Designing a minibinder against a Streptomyces cupin

The target is a cupin from Streptomyces, or possibly one domain of that protein. The site is a stretch of beta strands and adjoining loops, where aliphatic side chains lie among threonines and arginines. Everything here, structures and outcomes alike, is predicted by computation, with no assay behind it.

Target sequence: MTTPAHSPADESADVVSLDVLAQRLLSEAQASTAGRAGRTVAALPGLRATLIALHAGQELAEHQAPGAALLGCLTGWVRLATAEQEWALHQRTLIPIPPEPHRLIADTPAVVMLIVRLT

Starting binder, 68 residues: RRKINKDNMNYKKGKALAREYGLDPDISVSTLYEFGEDFAKRDYGAESVEDLSDEQLRELAQMVFYMQ

Here is the predicted structure of the unmutated complex.
């Protein structure tokens, strides 16, 4: 049986249904002992977009960005933190990832999209 | 928890990439093996991160290190 009433992007290889995939990844993160799940959603030369689902309270450890990156929030609430600052991201928000060391904290079950320029 | 072959070339290269990015090499390479295996299979058709080419490993590391 096919998916339900709308075309959740599985009819076209170029169009990704972020809502459908985000729901699937949230379920995977809840079942995961690590409390997170990820999936590449677009792959271009030198550019990758990845969805990451986190259950509530999950934190991605501090690191520096290897290149230019964007972080978008699709579901829930997260915080991006450096030593000096903290930004709250709610649904439908986007932030350029700062160049200094940073970490990500999921205040709720959350799905974010990470867009990275590969070097 | 998966057994990591510390003599594998990609294990060593993963640690070197982590150092290049200013990350703890032991934590980062563990994340690569723990979290990156699924990406290696789905995105590159590999059996393991240990089977990736140098370019594939570098691409994967750049993505996975955000998820540790």
């Amino acid at each position: 049986m096919t998916t339900p009433a709308h075309s959740p992007a599985d009819e076209s290889a170029d169009v990704v249904s972020l809502d459908v995939l985000a729901q699937r990844l949230l379920s995977e993160a809840q079942a995961s002992t690590a409390g997170r799940a990820g999936r590449t959603v677009a792959a271009l030369p030198g550019l990758r977009a990845t969805l990451i689902a986190l259950h509530a309270g999950q934190e991605l450890a501090e690191h520096q960005a290897p290149g230019a990156a964007l972080l978008g929030c699709l579901t829930g609430w997260v915080r991006l933190a450096t030593a000096e600052q903290e930004w709250a991201l709610h649904q439908r928000t986007l932030i350029p990832i700062p160049p200094e060391p940073h970490r990500l904290i999921a205040d709720t079950p959350a799905v974010v999209m990470l867009i990275v320029r590969l070097t | 928890r998966r057994k990591i072959n510390k003599d594998n070339m990609n294990y060593k290269k993963g640690k070197a990439l982590a150092r290049e990015y200013g990350l703890d090499p032991d934590i980062s390479v563990s994340t690569l093996y723990e979290f990156g295996e699924d990406f290696a299979k789905r995105d590159y058709g590999a059996e393991s991160v240990e089977d990736l080419s140098d370019e594939q490993l570098r691409e994967l590391a750049q993505m996975v290190f955000y998820m540790q």

The binder engages mainly through its second and third helices. Each mutant is built on, and compared with, the best design so far, which I call the template.

With Q62N/Q68F, predicted binding is far weaker. In the template, binder Q62 on the third helix hydrogen-bonds to target T119 and lies against P66 and L118, while binder Q68, just past the helix, pairs backbone to backbone with target A61. The mutant cannot be placed reliably. Asparagine may fall short, or phenylalanine may disturb the chain end, but the pair does not tell us which.

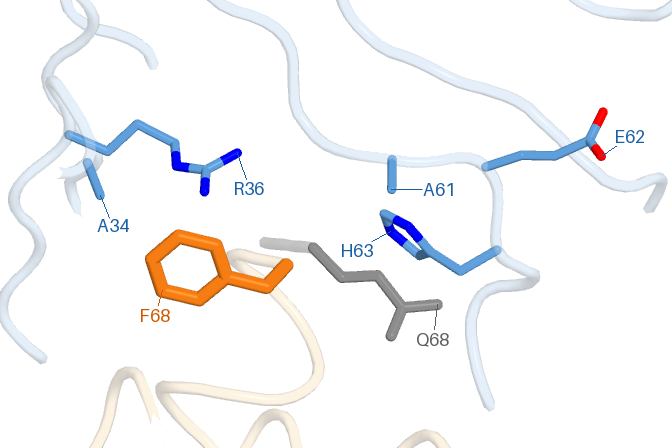
Q68F near target R36, A61 and H63, with the old side chain gray, the new one orange and target residues blue. Here and below, any dashes link polar atoms that lie close in one sampled model; only those that persist from model to model count as bonds in the text.

F65N/Y66S sends computed binding sharply down. Binder F65 only grazes target H63, but its third-helix neighbor Y66 lies across target H63, A65, P66, L114 and V116. Serine cannot cover that largely nonpolar patch, so I suspect Y66S, though both rings go at once and no dependable pose remains.

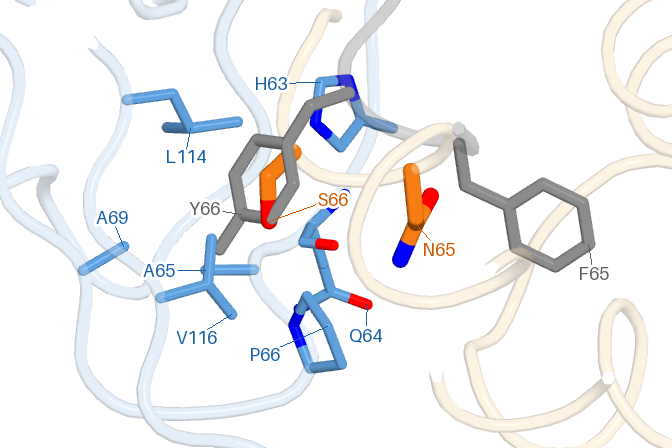
Y66S and F65N, laid onto the template's pose, near target H63, P66, L114 and V116.

D43T/R58T is a much poorer predicted binder. Binder D43, on the second helix, hydrogen-bonds to target T40, whereas R58, on the third, just brushes target T119. The new interface is uncertain. Threonine may not reproduce the carboxylate's bond, and its branched side chain is also an indifferent fit for either helix.

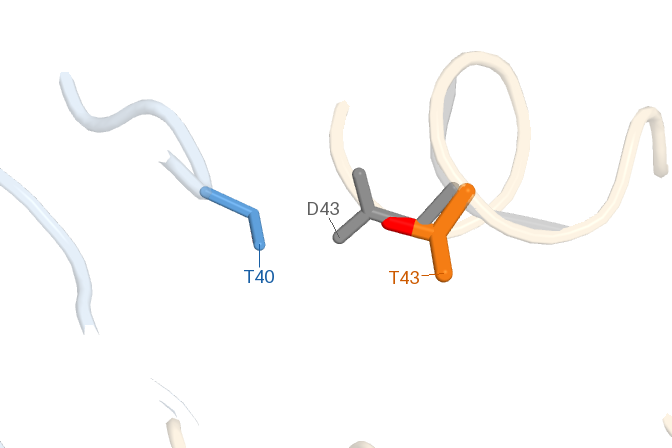
D43T, laid onto the template's pose, beside target T40.

For L23K/F35I, computed binding drops steeply. Binder L23 reaches from a loop to target H63, and F35 on the second helix rests against target R36. One edit puts a charge on a packing contact, and the other removes a flat face well suited to arginine. Either could explain why the mutant finds no settled position.

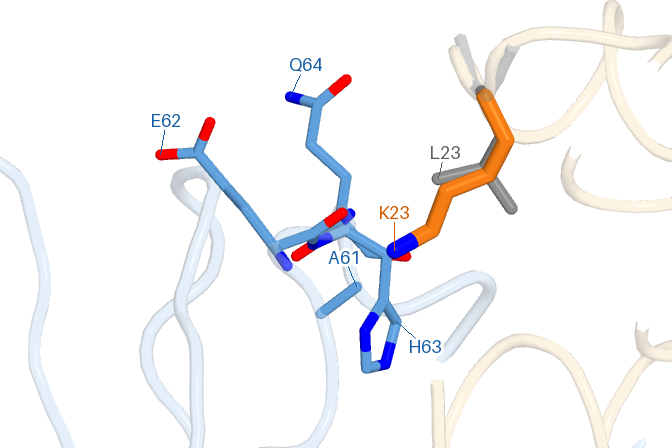
L23K, laid onto the template's pose, near target E62, H63 and Q64.

Y21H/Q62R leaves predicted binding about the same. Binder Y21, on the first helix, touches target P66, but histidine holds no steady contact. Binder R62 keeps only the packing on target L118, giving up P66 and the bonds to T119. Elsewhere in the binder, E59 leaves target L118, F35 gains target G38, the F65 backbone bonds to target H63, and D38 nears the like-charged target E28. These shifts may balance, and the T119 bonds from Q62 seem dispensable here. The template stays.

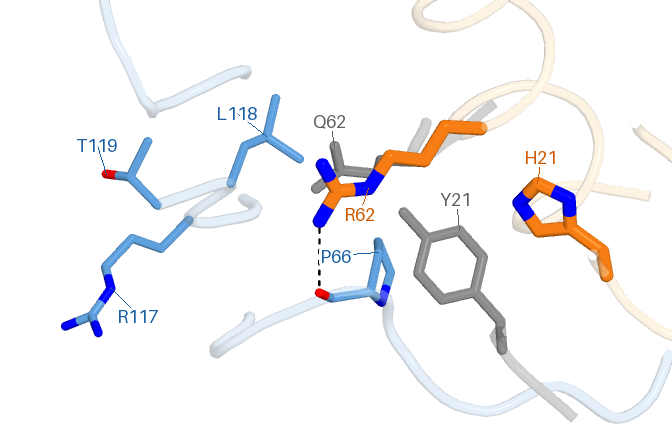
Q62R and Y21H near target P66, L118 and T119.

M67G, on its own, makes predicted binding far weaker. Binder M67, at the end of the third helix, packs against target I52 and bonds through its backbone to target R36. Glycine removes the side chain and loosens the backbone, which probably undermines both contacts, and the pose becomes unreliable.

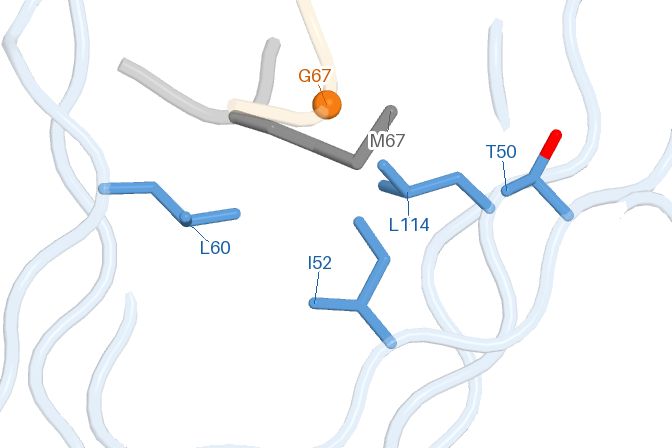
M67G near target T50, I52, L60 and L114.

Computed binding goes down with D38N/M67L. Binder D38, on the second helix, has no lasting target contact, so suspicion falls on position 67. Leucine is still hydrophobic, consistent with a smaller loss than with glycine, but it may not reach target I52 as the slender methionine does. That is tentative, given the second edit and an uncertain pose.

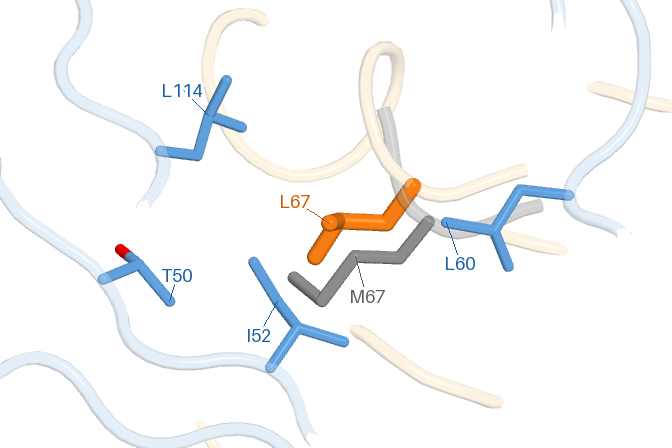
M67L near target T50, I52, L60 and L114.

R42E/F65Y is a far poorer predicted binder. Binder R42, on the second helix, lies against target R39 despite their like charges, so glutamate looks attractive on paper. Yet the mutant has no convincing placement. The arginine packing may be worth more than the repulsion costs, or the hydroxyl added at binder position 65 may be unwelcome near target H63.

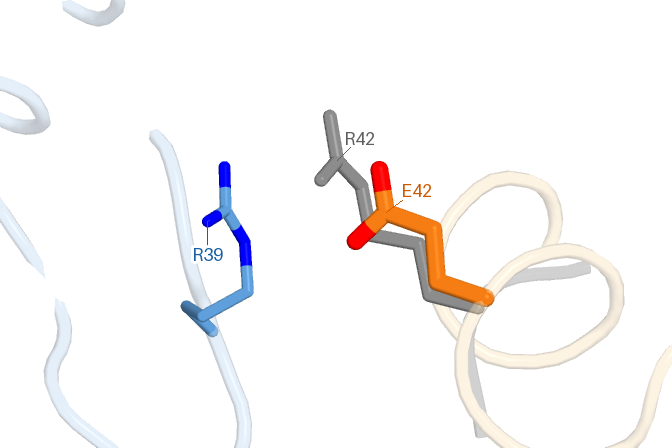
R42E, laid onto the template's pose, beside target R39.

With R58A/E59N, computed binding falls a long way. Binder R58 has only its light touch on target T119, while the adjacent E59 forms a salt bridge with target R48 and packs on L118. Shorter, neutral asparagine cannot make that bridge, the likelier reason the model loses the pose, although R58A may contribute.

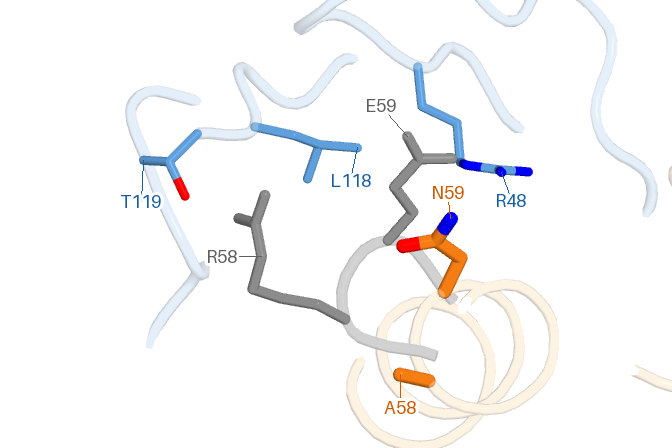
E59N and R58A near target R48, L118 and T119.

Predicted binding is much weaker for F35Q/R58Q, whose docking is unresolved. Glutamine replaces the binder's ring on target R36 and its arginine beside target T119. Every mutant so far that alters binder F35 or R58 does badly, but always with a second edit, so neither position can be blamed alone.

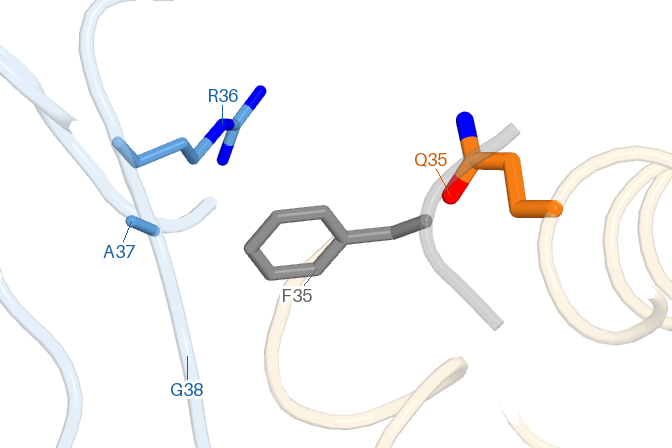
F35Q near target R36, A37 and G38.

With M63Q, computed binding goes up. Binder M63, on the third helix, simply packs against target R48. Glutamine keeps that contact, adds packing on target T50 and hydrogen-bonds to target T40, R48 and T50, although binder Y66 slips off target P66. An amide of similar length presumably suits this cluster of hydroxyls and guanidinium better than a thioether does. This mutant becomes the template.

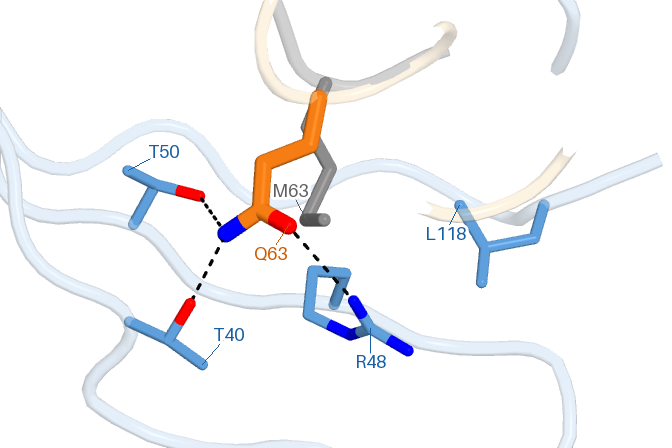
M63Q among target T40, R48, T50 and L118.

Y21R/Q68V lowers computed binding greatly and yields no trustworthy complex. It trades the binder's ring on target P66 for a charged chain and puts a branched residue where the binder backbone meets target A61. Position 21 tolerated histidine earlier, while both mutants with a hydrophobic residue at 68 fare badly. That points loosely to the chain end, though a backbone contact does not explain a side-chain preference.

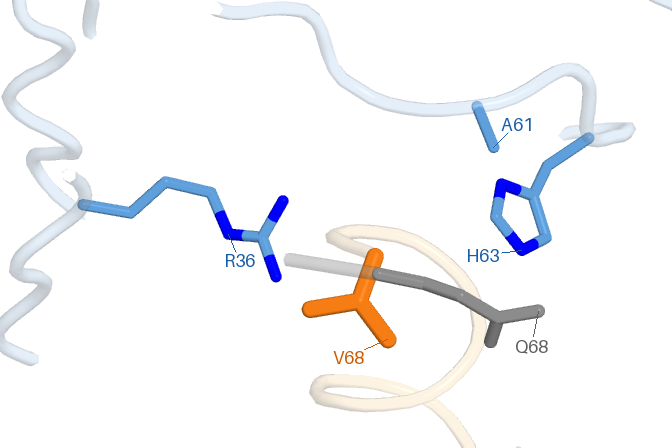
Q68V near target R36, A61 and H63.

I27R/K41R is a better predicted binder. Neither of these second-helix positions has a steady target contact beforehand. Afterward, binder R27 just reaches target A61 and R41 still makes none, while binder F39 loses packing on target T40 and Q63 on target T50. The contacts do not account for the gain. Both edits join M63Q in the template.

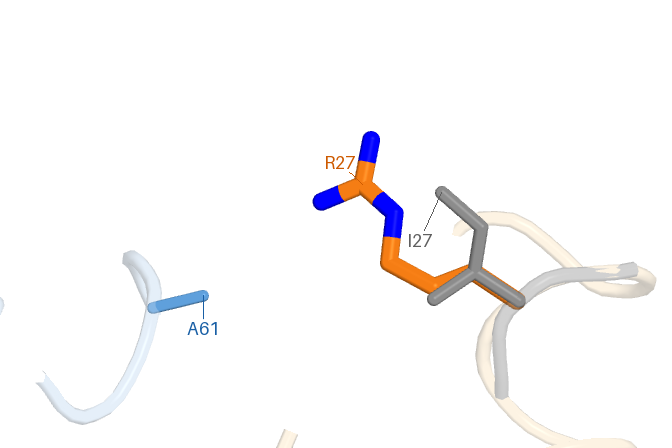
I27R beside target A61.

Predicted binding is stronger with Y21L/F65V. Binder L21 keeps the contact with target P66, and V65 packs on both target H63 and P66, where phenylalanine only skimmed H63. Binder L23 leaves target H63, and binder Y66 loses a hydrogen bond to target H102. Compact aliphatic groups may fit this loop more snugly than the aromatic rings, but the credit belongs to the pair, and both edits are carried forward.

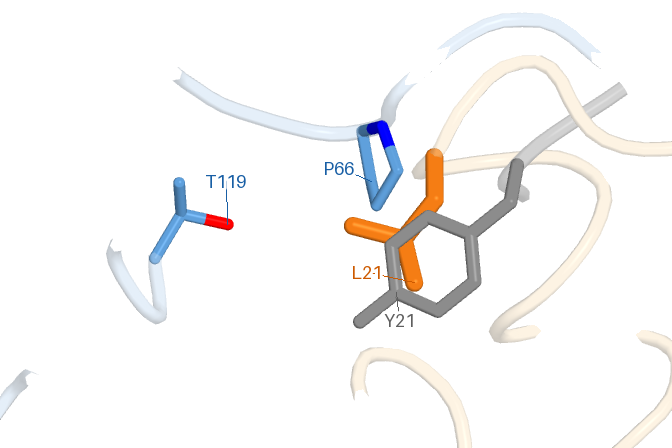
Y21L near target P66 and T119.

D43E alone sends computed binding far down. The charge is unchanged and the binder side chain grows by one methylene, yet the pose is no longer credible. Together with the threonine mutant, this suggests that the hydrogen bond to target T40 needs aspartate's particular reach and geometry.

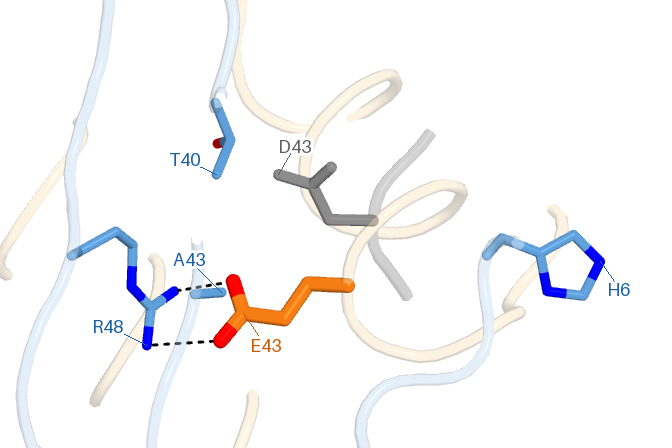
D43E near target H6, T40, A43 and R48.

F39Y makes a much poorer predicted binder. Binder F39, on the second helix, lies on target G38, R39 and T50, where the glycine lets a ring come close to the strand. The added hydroxyl may lack room or a bonding partner, though without a reliable pose I cannot say which. The template is unchanged.

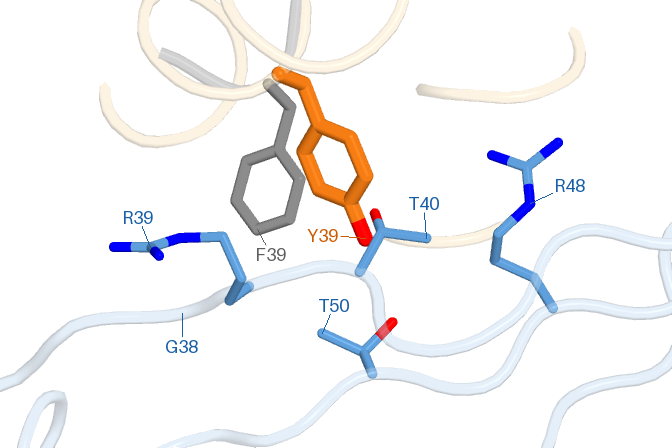
F39Y, laid onto the template's pose, near target G38, R39 and T50.

The best design overall carries Y21L/I27R/K41R/M63Q/F65V. Its predicted binding is far stronger than that of the start, and its interface is modelled with confidence. In this model, binder R27 hydrogen-bonds to the backbone of target E62, binder Y44 to target R48 and binder R58 to target T119, and binder Y66 again touches target P66.

Final sequence: RRKINKDNMNYKKGKALARELGLDPDRSVSTLYEFGEDFARRDYGAESVEDLSDEQLRELAQQVVYMQ

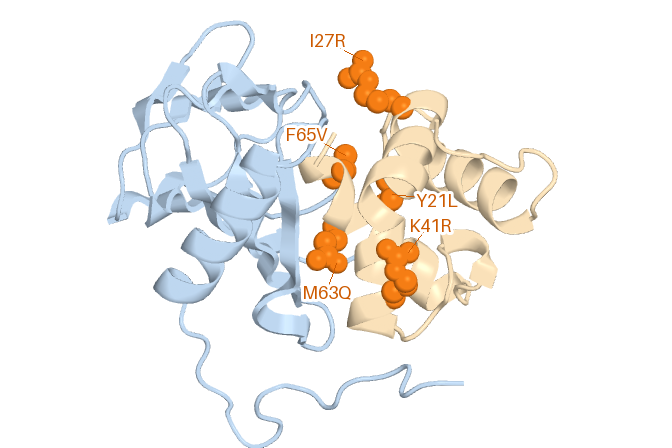
The final complex, with the target pale blue, the binder pale orange and side chains that differ from the start as orange spheres.

For this target, the predictions favor closely fitted polar groups beside hydrophobic packing. The single edits give the firmest guidance: the binder wants glutamine at 63 for target T40, R48 and T50, aspartate at 43 for target T40, phenylalanine at 39 over target G38, and methionine at 67 against target I52.

Paired edits suggest, less firmly, keeping binder Y66 on target L114 and V116, binder E59 opposite target R48, binder F35 and R42 against target R36 and R39 respectively, and binder R58 and Q68 at the edges. They also favor compact aliphatic residues at binder 21 and 65 around target P66, and arginines at binder 27 and 41. The things to avoid are stripping the large side chains from binder 66 and 67 and assuming that a conservative edit is safe, since one extra methylene at 43 or one hydroxyl at 39 is enough to weaken predicted binding greatly.